The target is a bacterial antitoxin: MTIKWVKTDPLVLNGEPFCYGSRLTVRQVLELRRAGYTVTDLLKDYPELRQVGIAEAYAYAAAHRDHYADLFAADGSLHGPGFTEAEASALPPHLLVPGVVVKVAATA

The starting design is a 74-residue minibinder: SLPLSKKEREIFSEILAEAYQAADKGYLSALFKVKSEKSREKVDDFFHPIYEALFALNDYLKELDRLERELENQ

The binder meets the target with two helices. The first runs past the target's Pro47, Arg50 and Val52 to a patch around Pro92, while the second faces the target's N-terminal stretch and its Tyr20–Gly21 loop. Both touch the target's Trp5. All structures and binding effects here come from computation, not measurement. Each round changes the binder and compares it with the reference, the best design so far.

Round 1 tries Asp44Thr, and the predicted consequence is much weaker binding. Asp44, on the second helix, touches the target's Thr2 and Ile3 and hydrogen-bonds to the Ile3 backbone. The variant finds no reliable docking position, perhaps because short, branched threonine loses that bond and offers nothing in return.

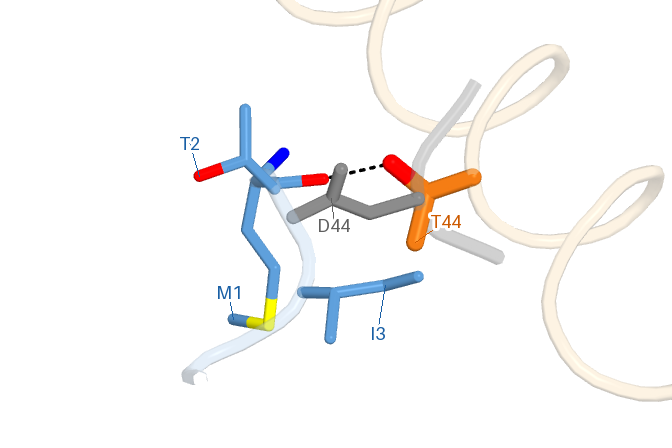
Asp44Thr near the target's Met1, Thr2 and Ile3, with the old side chain in gray, the new in orange and the target in blue. Here and below, any dashes link polar atoms that lie close in one sampled model; only those that persist from model to model count as bonds in the text.

When Phe55Asp is introduced in round 2, modelled binding drops sharply. Phe55 lies against the target's Tyr20, Gly21 and Arg50, and with aspartate no convincing complex forms. A negative charge near the target's Glu48 may be unwelcome.

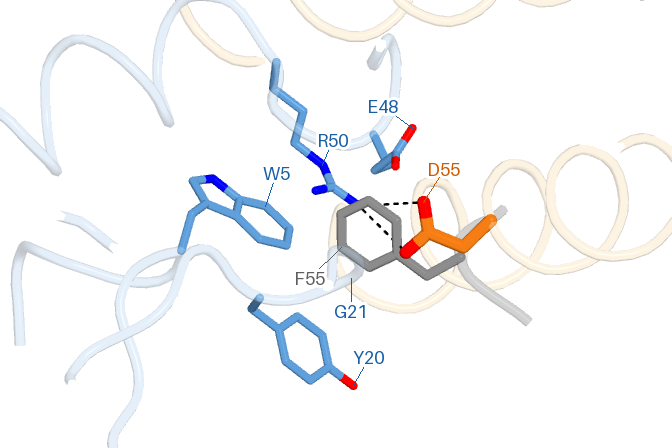
Phe55Asp near the target's Trp5, Tyr20, Gly21, Glu48 and Arg50.

In round 3, Asp44Phe/Phe55Asn is expected to improve binding. Phe44 gives up the backbone hydrogen bond and rests on the target's Lys4 and Trp5, whose long chain and ring suit an aromatic neighbor. Small, neutral Asn55 keeps only the Gly21 contact. Elsewhere, the binder's Asp24 trades its salt bridge to Arg50 for a hydrogen bond to the target's Gln51 backbone, and its Ala17 reaches the target's Pro47. The changes share the credit, and the pair becomes the reference.

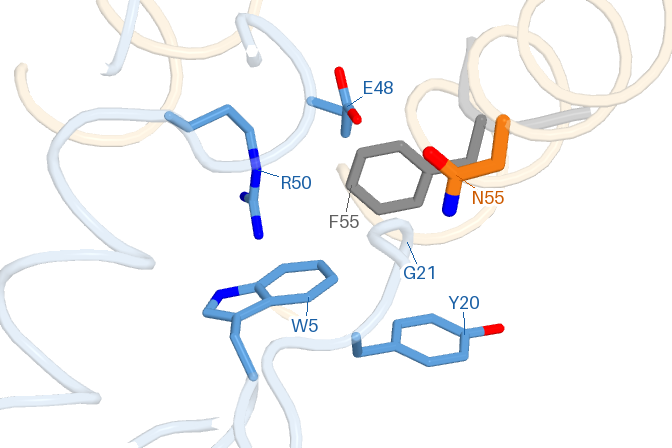
Phe55Asn near the target's Trp5, Tyr20, Gly21, Glu48 and Arg50.

As a variant of this reference, round 4's Leu31Ile is predicted to be a far weaker binder. Leu31, on the first helix, touches the target's Pro92 and His94. Isoleucine is just as hydrophobic, yet no dependable pose emerges, which suggests that branching close to the backbone fits poorly here.

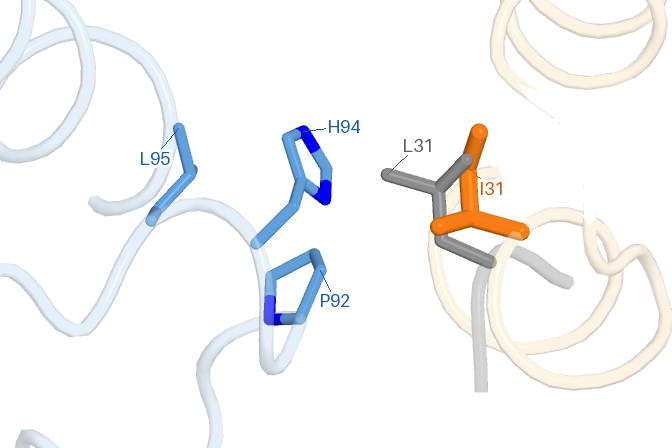
Leu31Ile near the target's Pro92, His94 and Leu95.

In round 5, Ser29Gly/Lys35Ser/Asn55Phe renders the binder neither more nor less potent in the model. Positions 29 and 35 have no lasting hold on the target, before or after. The restored Phe55 covers the target's Tyr20, Gly21 and Glu48, but the first helix loses contacts with Pro47 and Glu48. Gains and losses may cancel, and the reference stays.

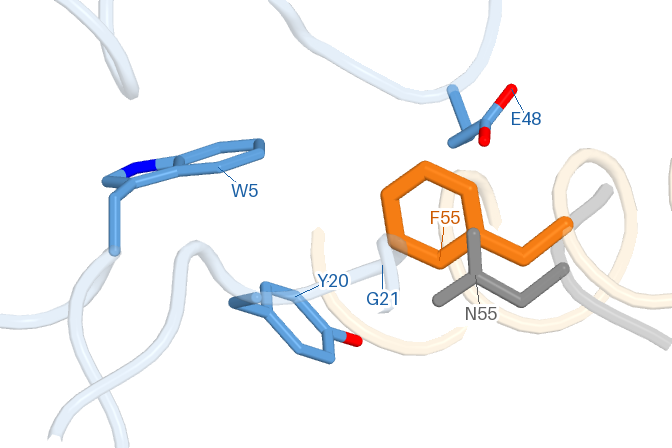
Asn55Phe near the target's Trp5, Tyr20, Gly21 and Glu48.

Round 6 brings Tyr27Arg, with greatly weakened binding as the computed result. Tyr27, on the first helix, hydrogen-bonds to the target's Trp5 and nestles against Trp5 and Val52. The variant fails to dock convincingly, probably because a flexible, charged chain cannot replace the ring on this nonpolar surface.

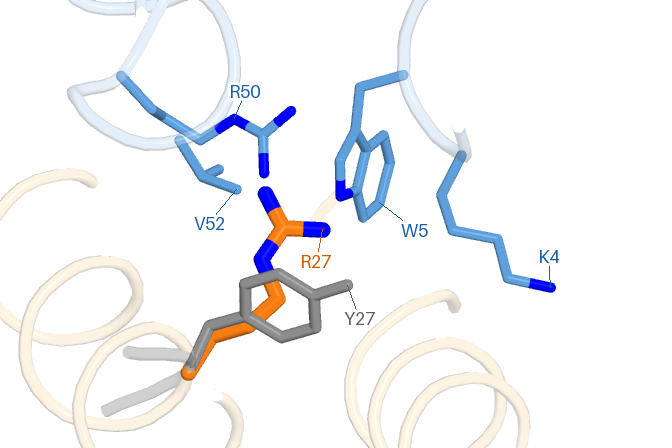
Tyr27Arg, laid onto the earlier pose, near the target's Lys4, Trp5, Arg50 and Val52.

When Tyr51Arg goes into the reference in round 7, predicted binding is much weakened. Tyr51, on the second helix, leans on the target's Trp5 and Arg50. Arginine would remove the ring and put like charges side by side, which may be why no reliable complex appears.

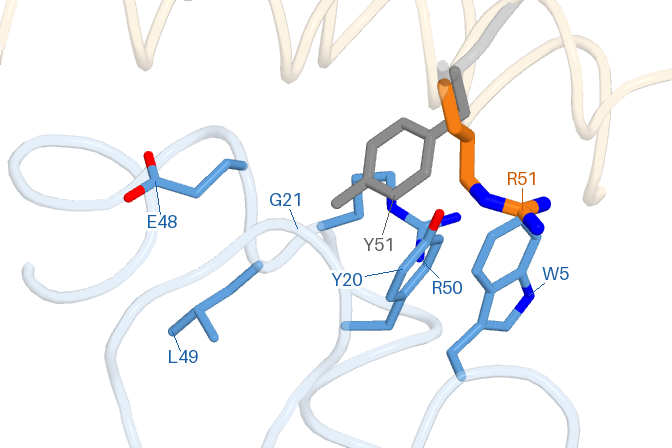
Tyr51Arg, laid onto the earlier pose, near the target's Trp5, Tyr20, Gly21 and Glu48–Arg50.

Round 8's Asp24Pro/Phe44Met/Tyr51Gln is expected to weaken binding severely. It removes both second-helix rings that touch the target's Trp5, and swaps Asp24's hydrogen bond to Gln51 for a proline that could distort the first helix. The variant has no trustworthy pose, and any of the changes could be responsible.

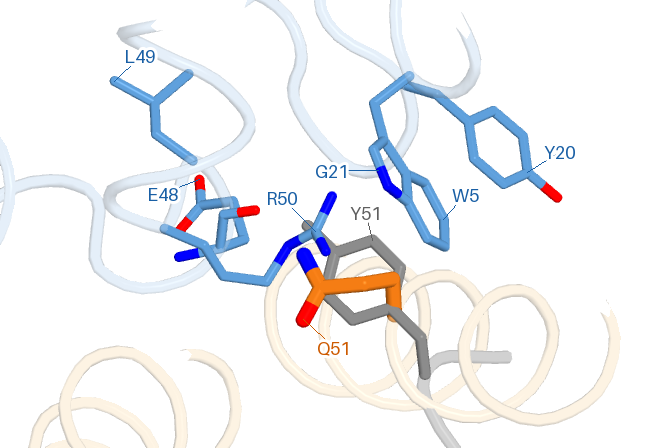
Tyr51Gln, laid onto the earlier pose, near the target's Trp5, Tyr20, Gly21 and Glu48–Arg50.

In round 9, the Phe32Arg variant is a stronger predicted binder. Phe32, on the first helix, lies along the target's Ala90, Leu91 and Pro92. Arginine keeps those contacts and adds a hydrogen bond to the Ala90 backbone. Its long stem and polar tip seem to suit a helix end, where carbonyl oxygens are often exposed. Although the binder's Leu28 loses touch with Pro92, this becomes the reference.

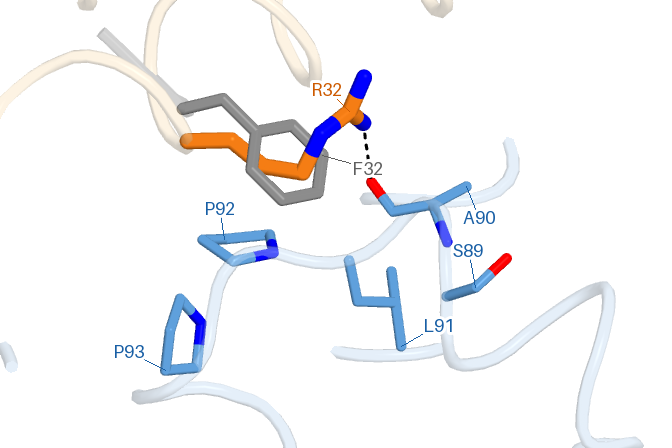
Phe32Arg near the target's Ser89–Pro93.

Tyr27Phe/Glu37His, in round 10, renders the binder far less potent in the model. Phenylalanine keeps the ring at 27 but lacks the hydroxyl that bonds to the target's Trp5, while Glu37, on the second helix, only grazes the target's Thr2. No credible pose is found. The missing hydroxyl is the likelier cause, though it is not tested alone.

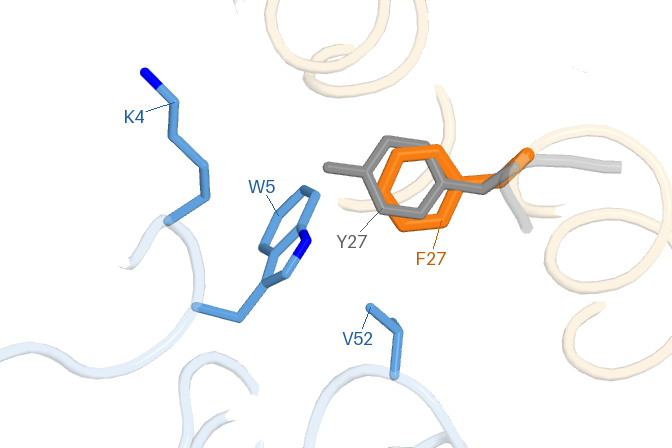
Tyr27Phe, laid onto the earlier pose, near the target's Lys4, Trp5 and Val52.

The predicted consequence of Asp45Glu in round 11 is preserved binding. Neither side chain at this second-helix position keeps in touch with the target, and the charge is the same. The reference stays.

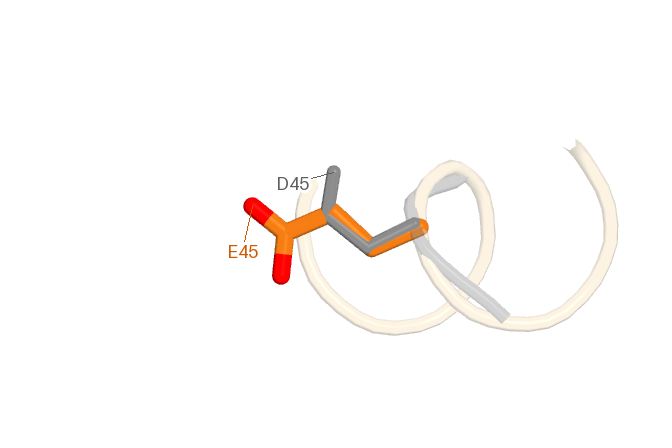
Asp45Glu, with no target residue close enough to draw.

When round 12 introduces Arg32Phe/Phe44Asp/Lys62His, modelled binding falls steeply. Phe32 touches only the target's Ala90, without the hydrogen bond, and Asp44 returns from Lys4 and Trp5 to Thr2 and Ile3. His62 sits against the target's Arg23, giving up Lys62's salt bridge to Glu48. The binder's Tyr27 also loses its hydrogen bond to Trp5, so the damage cannot be pinned on one change.

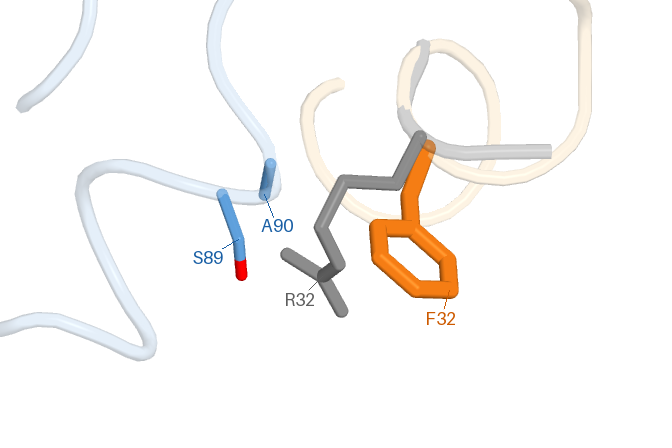
Arg32Phe, with the old binder laid onto the new pose, near the target's Ser89 and Ala90.

In round 13, Glu37Gln is expected to leave binding about as it is. Glutamine turns a glancing contact with the target's Thr2 into a hydrogen bond, and the binder's Tyr51 gains bonds to the backbone of the target's Tyr20 and Glu48. These extra contacts bring no clear advantage, and Glu37 is kept.

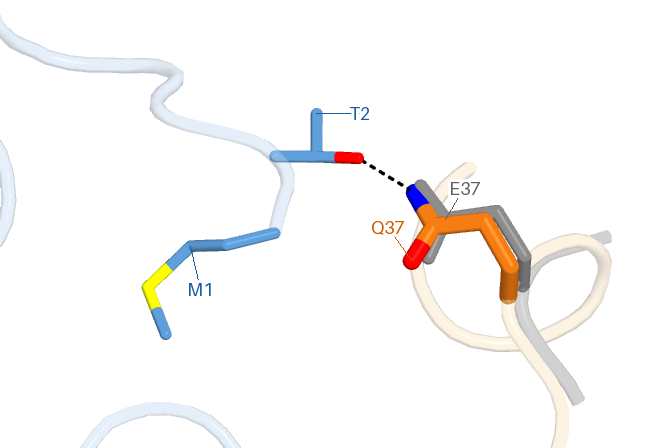
Glu37Gln near the target's Met1 and Thr2.

Round 14's variant, Glu37Lys/Glu41Arg, is computed to be a much weaker binder. Glu41 forms a salt bridge with the target's Lys4, and Glu37 lies near Thr2. Turning both positive likely replaces attraction with repulsion, and the variant has no dependable docking position.

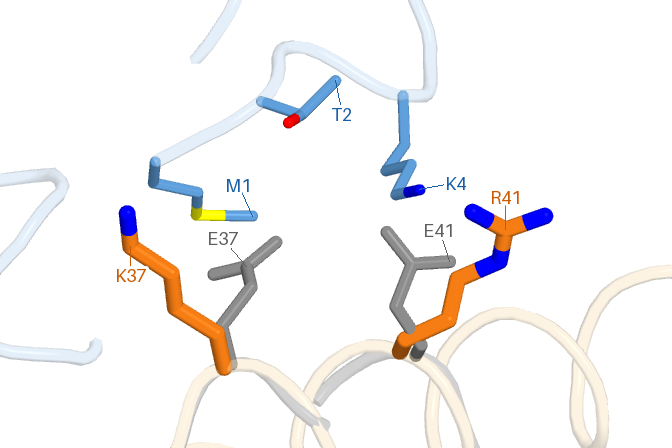
Glu37Lys/Glu41Arg, laid onto the earlier pose, near the target's Met1, Thr2 and Lys4.

In round 15, Arg32Met/Phe44Asp/Asn55Phe renders the binder far less potent by prediction. Met32 touches only the target's Leu91 and cannot make arginine's hydrogen bond. Asp44 again moves to Thr2 and Ile3, while Phe55 spreads over the target's Tyr20, Gly21, Glu48 and Arg50. Since Phe55 was tolerated in round 5, suspicion falls on losing Arg32 and Phe44, as in round 12.

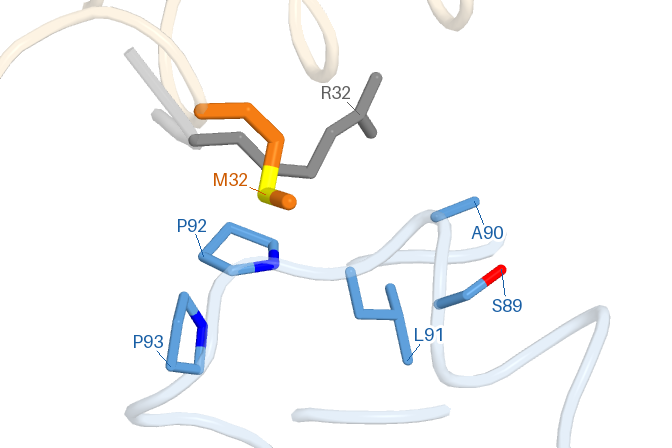
Arg32Met near the target's Ser89–Pro93.

Round 16 tries Asp24Thr, and the modelled result is a large loss of binding. Asp24 sits against the target's Arg50 and Gln51 and hydrogen-bonds to the backbone of Gln51 and Val52. Threonine gives no convincing complex, probably because its hydroxyl lacks the reach and charge of a carboxylate.

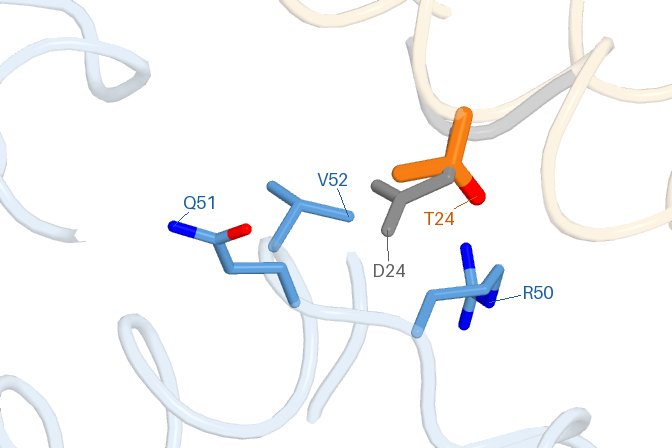
Asp24Thr, laid onto the earlier pose, near the target's Arg50, Gln51 and Val52.

When Asp45Glu/Ala56Lys/Glu63Tyr is introduced in round 17, predicted binding improves. None of these second-helix positions holds a contact with the target, before or after, so the contacts do not explain the gain. Asp45Glu alone made little difference, which points to the other changes or to the combination. All three are carried forward.

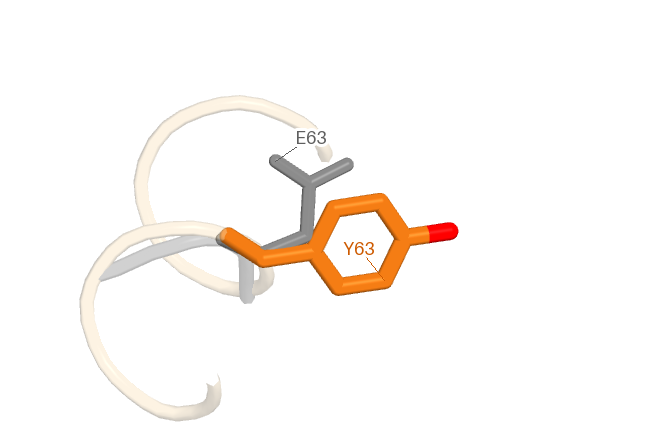
Glu63Tyr, with no target residue close enough to draw.

That makes Phe32Arg/Asp44Phe/Asp45Glu/Phe55Asn/Ala56Lys/Glu63Tyr the best design overall, with a confidently modelled interface and far better predicted binding than the start.

Its sequence is: SLPLSKKEREIFSEILAEAYQAADKGYLSALRKVKSEKSREKVFEFFHPIYEALNKLNDYLKYLDRLERELENQ

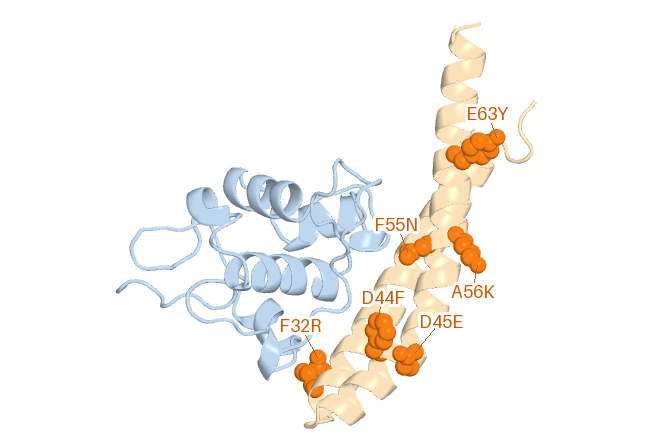
The final complex, with the target in pale blue, the binder in pale orange and side chains that differ from the start as orange spheres.

For this target, the predictions favor a binder that surrounds the target's Trp5 with aromatic rings: Tyr27, probably with its hydroxyl, along with Tyr51 and, on less direct evidence, Phe44. They favor aspartate at 24 to hold the target's Gln51–Val52 backbone, leucine at 31 against its Pro92, and arginine at 32 to combine packing with a hydrogen bond to its Ala90. The binder's Glu41 and Lys62 complement the target's Lys4 and Glu48, though neither is tested alone. Binder positions 37 and 45 accept conservative swaps, and 55 appears to take asparagine or phenylalanine.

The changes to avoid, by the same predictions, are arginine in place of Tyr27 or Tyr51, branched threonine at 24 or 44, isoleucine at 31, aspartate at 55, and paired positive charges at 37 and 41.